# Antibody Fv substitutions against a DUF4440 domain-containing protein

The target is a DUF4440 domain-containing protein: MNELANHLQTLEEALLTTEVRQSTERLRELLTDDFFEIGSSGRLLYQDWDQTTLQLDPIEAKLCEFTLHPLTEGHVLVTYHLVQPVLNRETRRSSIWIFVDGRWKMRFHQGTVVPPEAT

The starting Fv, numbered sequentially along each chain: VH: QVQLQQSGPRLVRPSQTLSLTCAISGDSIKKKPREWSWIRQSPSRGLEWLGRTLVREGVYNYYAVSVKSRITVNPDTSRNQFTLQLNSVTPEDTALYYCARETSKKRSDYFFYYWGQGTLVTVSS VL: QSALTQPASVSGSPGQSITISCTGTSSDPGVGISVSWYQQHPDKAPKVLLYDFTFRPSGVSSRFSGSKSGNTASLTISGLQAEDQADYHCSSDAPGGREVFGGGTKLTVL

A model of the two together, with the target as the first chain:
Amino acid sequence: MNELANHLQTLEEALLTTEVRQSTERLRELLTDDFFEIGSSGRLLYQDWDQTTLQLDPIEAKLCEFTLHPLTEGHVLVTYHLVQPVLNRETRRSSIWIFVDGRWKMRFHQGTVVPPEAT
Amino acid sequence: QVQLQQSGPRLVRPSQTLSLTCAISGDSIKKKPREWSWIRQSPSRGLEWLGRTLVREGVYNYYAVSVKSRITVNPDTSRNQFTLQLNSVTPEDTALYYCARETSKKRSDYFFYYWGQGTLVTVSS
Amino acid sequence: QSALTQPASVSGSPGQSITISCTGTSSDPGVGISVSWYQQHPDKAPKVLLYDFTFRPSGVSSRFSGSKSGNTASLTISGLQAEDQADYHCSSDAPGGREVFGGGTKLTVL
């Protein structure tokens, strides 16, 4: 359980790196084909597997309070606090990870902006 | 390379429906998780986002509050295009109309990257 | 929905730095959740300069930089050049899956 939590935290952190964010191959290893997320504005966001032309900066952030919540076999919810000091922005994040094709892949993600006074 | 080509009438009478088409080349509106928007620009209002459509398992549409009661954005997957219909127009709807693609799906990176050439629509008697 | 305020105009001389502000005016999440900046030359469609406050897409000069402080996002253009004379627009994600634009800023290079 602690070993899986550490593993999934490492994968969440990898998704913030330029190396992973710019690589369709790396994203396919970490996201399901039908991955989607809900943005803080309530917008449904789907992964565009054809987008290869844009270079993205790394996301400078720190994951805090990473917690694994088992759901059923091969399905887990993770929650954490993401702190982005450069933007003075904090968010609460949730992700659903599923075990598929011999590896853990993110199926769903959602972030909610936390006002600075609430931290 | 992605190109957005606009067409439609440039003069519309008050109370009629403004209808514009955006034809897509180098990309597909069907089975792609891209969002397709209409944006207009006028001296008095600047840039104004009107609405968007996304085609996946179904059609998902989002509209600006200011035009929600009058607007329809329709995808046409067979012709690889999408349309704007704005009902009951007034002279305040006179503007330069753009279609645009919102893109970047590498988690949280979203902006209007591809734009059509623009269509100046005048609403006048 | 028009909760983003930009100055109507700014001016600067070649080689100087200028900053254009984009300020939220509602009780919703400040400058929205994510701010993008667009440059627009006369008779042309807007071109994205920055997204999510500070990030540049490929091909955008590092002379364009962004920041956020409280309820204000800022675009800074360093080493001002004649071709920077254009209109500049900010945009933000807004609640309900919507987008809003600021009123726009005309930059004059003297």

All structures and outcomes here are predicted by a model, and none is measured in an experiment.

## Heavy-chain R52K and Y60R, light-chain S58D

The first candidate combines heavy-chain R52K and Y60R with light-chain S58D, and is predicted to weaken binding. In the starting CDR-H2, Arg52 rests against target Arg43 despite their like charges, while Tyr60 has no stable contact. Light-chain Ser58 hydrogen-bonds to the backbone of target Gln55. The candidate cannot be placed reliably on the target, so the cause is unclear. The start remains the running best.

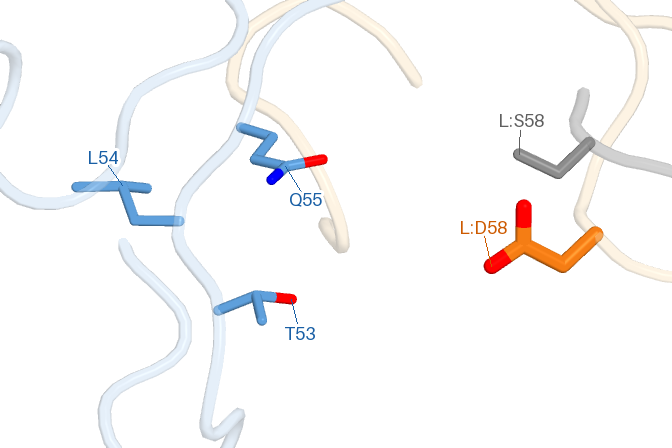
Light-chain S58D is shown with the old side chain in gray, the new in orange, and target Thr53, Leu54 and Gln55 in blue. Only one of the repeated predictions is pictured each time, with dashes for its possible hydrogen bonds; the text goes by what most predictions agree on, which may be fewer bonds.

## Heavy-chain K32N

Heavy-chain K32N, in CDR-H1, leaves predicted binding about the same. The lysine has no consistent partner, whereas the asparagine lies against target Tyr46. Heavy-chain Arg101 also gains a salt bridge to target Asp48. These additions bring no clear benefit, and the substitution is not kept.

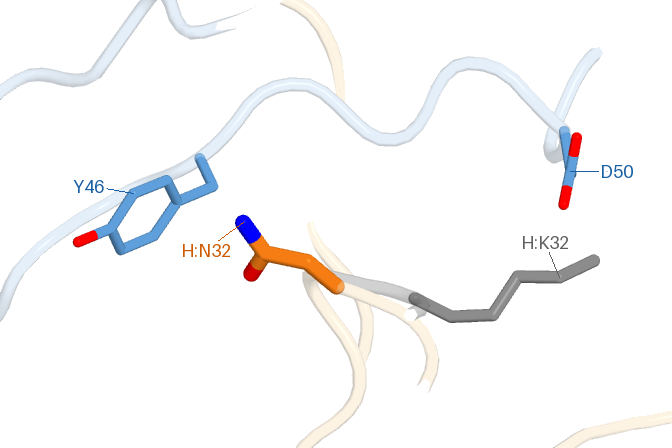
Heavy-chain K32N appears beside target Tyr46 and Asp50.

## Heavy-chain K32D, R101M and R107K

With heavy-chain K32D, R101M and R107K, the Fv is less likely to bind, by the model. Of the original residues, Arg107 in CDR-H3 is the most engaged, forming a salt bridge with target Glu12 and hydrogen bonds with target Tyr80 and His109. Lysine may not reproduce that network, but the new pose is uncertain and no substitution is isolated. All three are dropped.

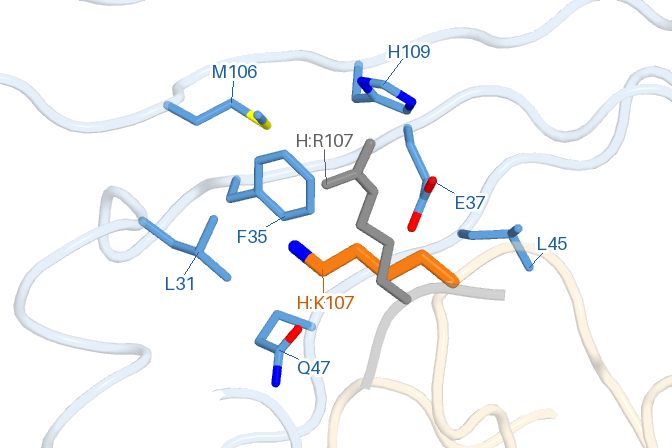
Heavy-chain R107K is overlaid on the earlier pose, among target residues including Phe35, Glu37 and His109.

## Heavy-chain Y110D

Heavy-chain Y110D makes little difference to predicted binding. This CDR-H3 tyrosine sits against target Arg43 and Leu45. Aspartate gives up the leucine contact but adds a salt bridge to the arginine, so charge pairing may offset lost packing. The running best keeps its tyrosine.

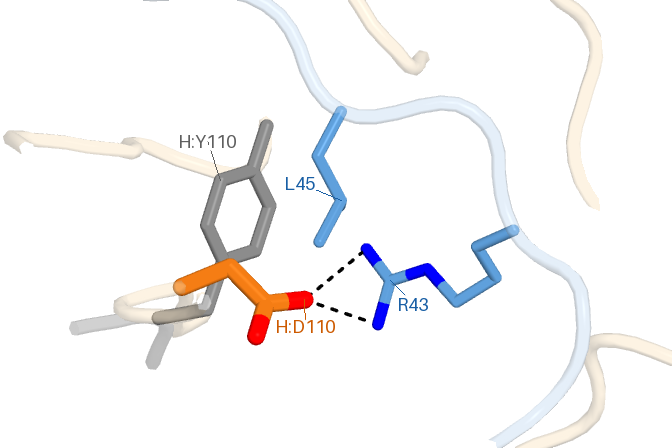
Heavy-chain Y110D is drawn with target Arg43 and Leu45.

## Heavy-chain R34Y

Heavy-chain R34Y, in CDR-H1, is predicted to impair binding. The arginine forms a salt bridge with target Asp48, which a neutral tyrosine cannot make. That loss is a plausible cause, although the model offers no dependable pose to check it against. Arginine stays.

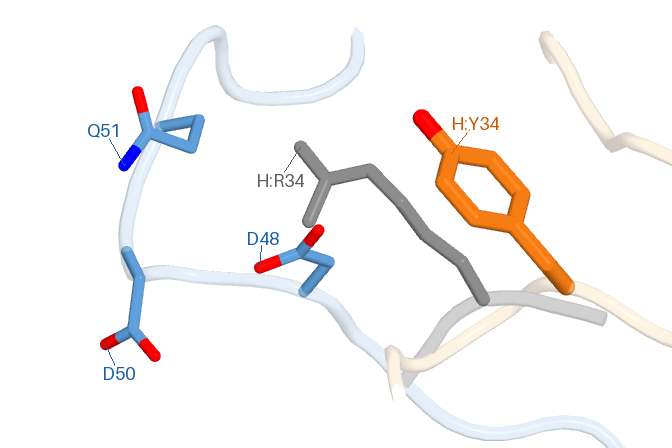
Heavy-chain R34Y is shown near target Asp48, Asp50 and Gln51.

## Heavy-chain R34Y and Y110D, light-chain F55L

Combining heavy-chain R34Y and Y110D with light-chain F55L is predicted to weaken binding. Light-chain Phe55 originally touches target Asp57, and the candidate's own contacts cannot be assigned with confidence. R34Y is unfavorable alone while Y110D is neutral, so R34Y could account for the result, leaving the effect of F55L unknown. The start is still the running best.

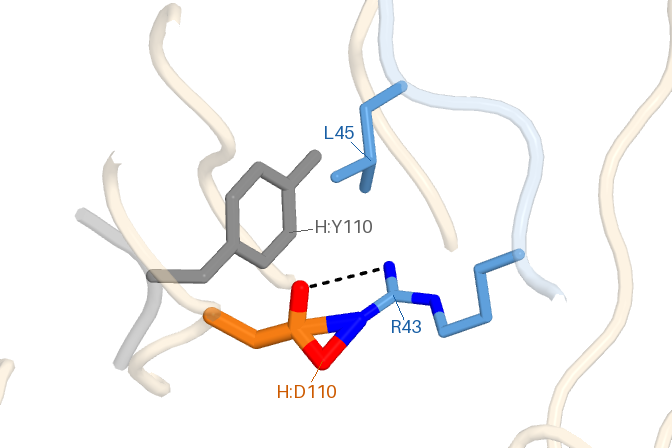
Heavy-chain Y110D appears with target Arg43 and Leu45.

## Heavy-chain R107F

Heavy-chain R107F is predicted to strengthen binding greatly. For all its polar contacts, the arginine sits near the like charge of target Arg93. Phenylalanine surrenders the salt bridge and side-chain hydrogen bonds, stays against target His109, and adds packing with target Leu16 and Ile59, plus a backbone hydrogen bond to target Glu37.

This site probably suits a hydrophobic ring better than a charge that is costly to bury beside another arginine. Elsewhere, heavy-chain Arg101 pairs with target Asp48, and heavy-chain Arg56 hydrogen-bonds to target Tyr46. This candidate becomes the running best.

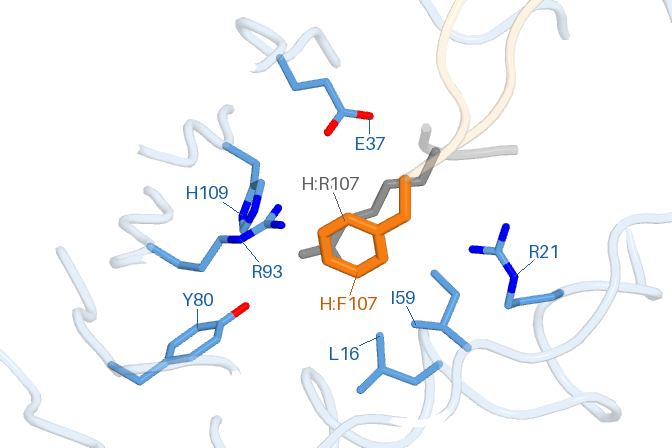
Heavy-chain R107F is shown among target residues including Leu16, Ile59, Arg93 and His109.

## Light-chain F55H

Predicted binding holds roughly steady with light-chain F55H, in CDR-L2. Both rings lie against target Asp57, and histidine also reaches target Ile59. The position seems to tolerate a more polar ring without profiting from it, and phenylalanine is retained.

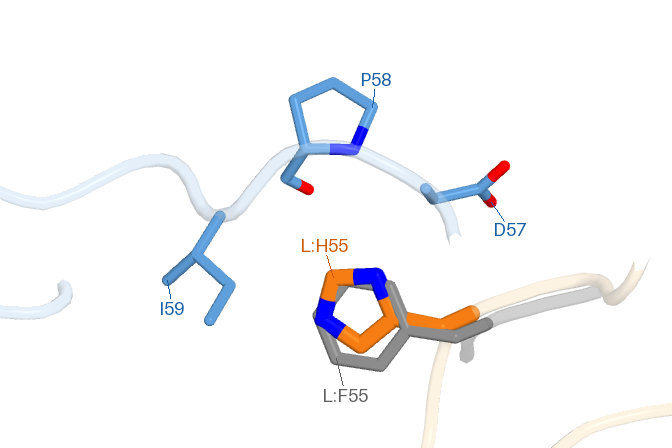
Light-chain F55H is drawn beside target Asp57, Pro58 and Ile59.

## Heavy-chain E35P

A candidate carrying heavy-chain E35P is about as likely to bind as the running best, by the model. The CDR-H1 glutamate forms a salt bridge with target Arg43, which proline only grazes. The bridge may be dispensable because heavy-chain Glu102 and light-chain Glu99 also pair with that arginine. The substitution is not carried forward.

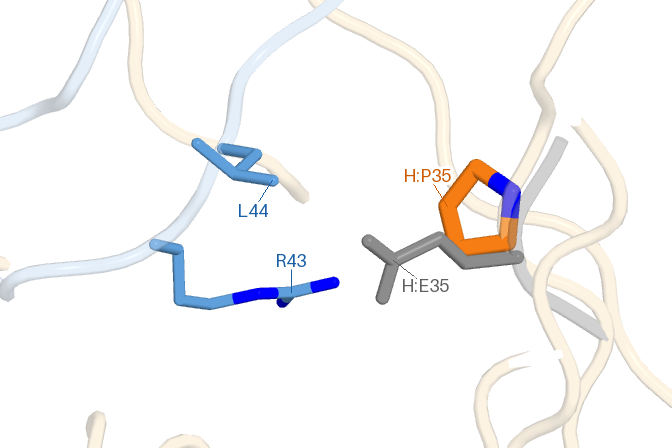
Heavy-chain E35P appears with target Arg43 and Leu44.

## Heavy-chain R101H

Heavy-chain R101H, in CDR-H3, is predicted to impair binding. In the running best, the arginine forms a salt bridge with target Asp48. Histidine, shorter and mostly uncharged, finds no lasting contact, and the bridge from heavy-chain Arg34 to target Asp50 also disappears. Poorer charge pairing with this acidic loop is the likely explanation, and arginine is kept.

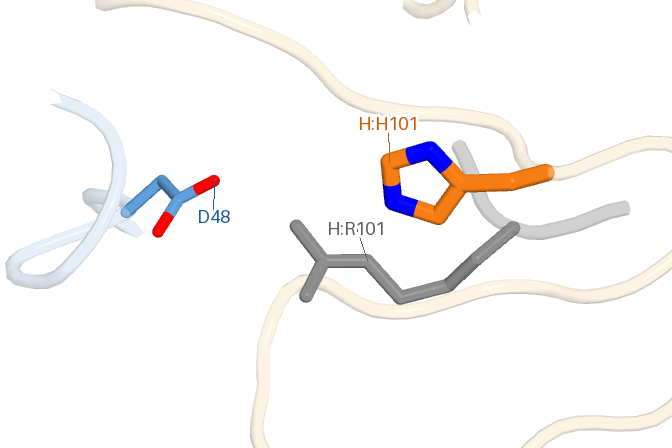
Heavy-chain R101H is shown with target Asp48.

## Heavy-chain K106L

Heavy-chain K106L is predicted to improve binding. The CDR-H3 lysine pairs with target Glu37 but lies among the nonpolar target residues Leu15, Leu31, Phe35 and Met106. Leucine loses the salt bridge while keeping contact with target Leu15, Leu31 and Phe35 and the backbone hydrogen bonds to target Arg21 and Gln47. Neighboring heavy-chain Phe107 now reaches target Leu15 and Met106.

A hydrophobic side chain appears to be worth more in these surroundings than an ion pair. K106L joins R107F in the running best.

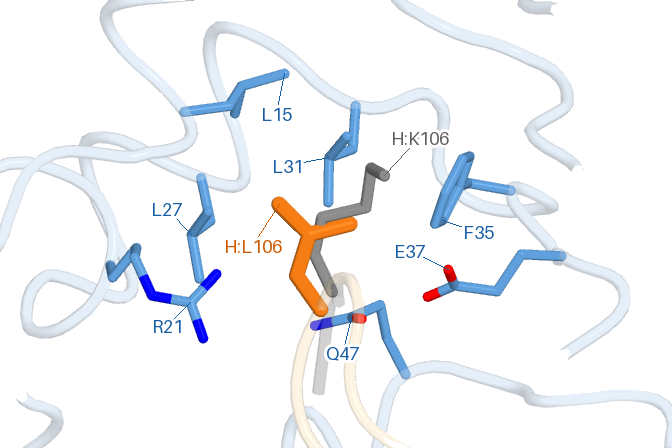
Heavy-chain K106L is drawn among target residues including Leu15, Leu31, Phe35 and Glu37.

## Heavy-chain P33A and S108V, light-chain G97L

Together, heavy-chain P33A and S108V and light-chain G97L make the Fv more likely to bind, by the model. In CDR-H1, alanine keeps the proline's contact with target Tyr46 and adds target Asp48. In CDR-H3, valine only brushes the target, as serine does. In CDR-L3, leucine meets target Gly42, whereas the running best's glycine has no persistent contact.

Added packing may help, but the credit cannot be assigned to any one substitution. All three enter the running best.

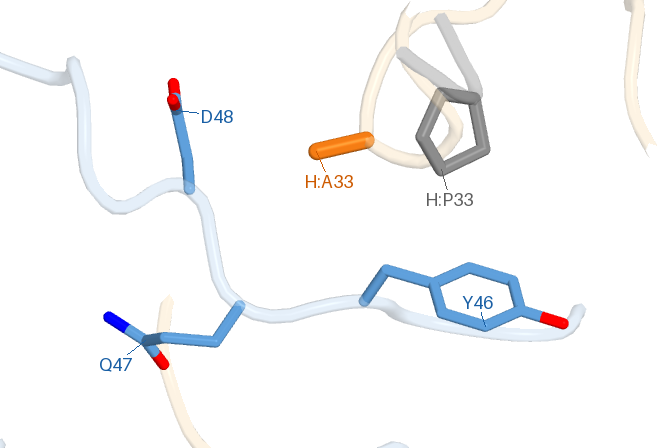
Heavy-chain P33A is shown near target Tyr46, Gln47 and Asp48, with the old binder overlaid on the new pose.

## Light-chain D52W

Light-chain D52W, in CDR-L2, is predicted to weaken binding. Tryptophan trades the aspartate's salt bridge with target Arg89 for contact with target Leu87, and heavy-chain Asp109 loses a hydrogen bond to the backbone of target Ser41. New packing here and elsewhere apparently fails to repay those polar losses. Aspartate stays.

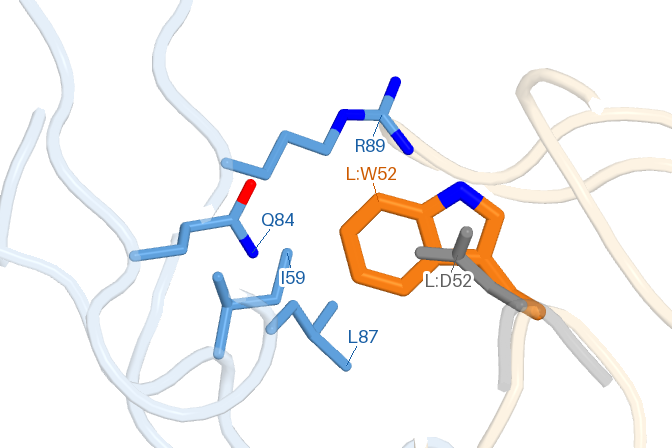
Light-chain D52W appears with target Ile59, Gln84, Leu87 and Arg89.

## Light-chain P57S

With light-chain P57S, predicted binding is essentially unchanged. The CDR-L2 proline has no regular target partner, and serine merely skims target Leu54, which suggests a peripheral position. The running best stands.

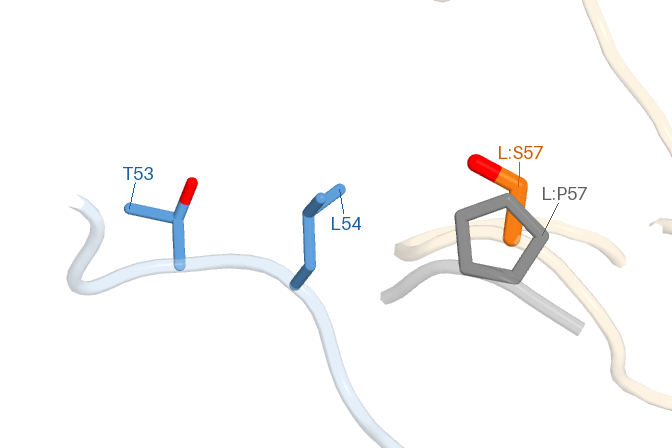
Light-chain P57S is drawn near target Thr53 and Leu54.

## Heavy-chain P33A, K106L, R107F and S108V, light-chain G97L

The best design overall carries these five substitutions, which together are predicted to strengthen binding greatly over the start. Its interface is modelled with confidence.

Its sequence: VH: QVQLQQSGPRLVRPSQTLSLTCAISGDSIKKKAREWSWIRQSPSRGLEWLGRTLVREGVYNYYAVSVKSRITVNPDTSRNQFTLQLNSVTPEDTALYYCARETSKLFVDYFFYYWGQGTLVTVSS VL: QSALTQPASVSGSPGQSITISCTGTSSDPGVGISVSWYQQHPDKAPKVLLYDFTFRPSGVSSRFSGSKSGNTASLTISGLQAEDQADYHCSSDAPGLREVFGGGTKLTVL

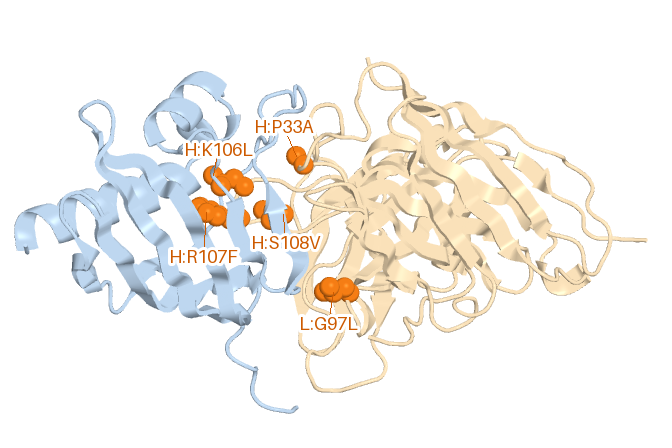
The final complex shows the target in pale blue and the binder in pale orange, with side chains that differ from the start as orange spheres.

## What this target wants from a binder

Above all, the predictions favor hydrophobic side chains in CDR-H3: phenylalanine at heavy-chain position 107, against target Leu16, Ile59 and His109, and leucine at heavy-chain position 106, against target Leu15, Leu31 and Phe35. Basic residues fare worse at both, even though they form salt bridges.

Around that core, the predictions favor complementary charges. Heavy-chain Arg34 faces target Asp48, and light-chain Asp52 faces target Arg89. Heavy-chain Arg101 is also preferred to histidine, although its salt bridge is not evident in the final model. Target Arg43 has several acidic partners, of which heavy-chain Glu35 appears replaceable.

The models thus argue against putting positive charges in the nonpolar patch, and against trading the salt bridges to target Asp48 and Arg89 for aromatic bulk.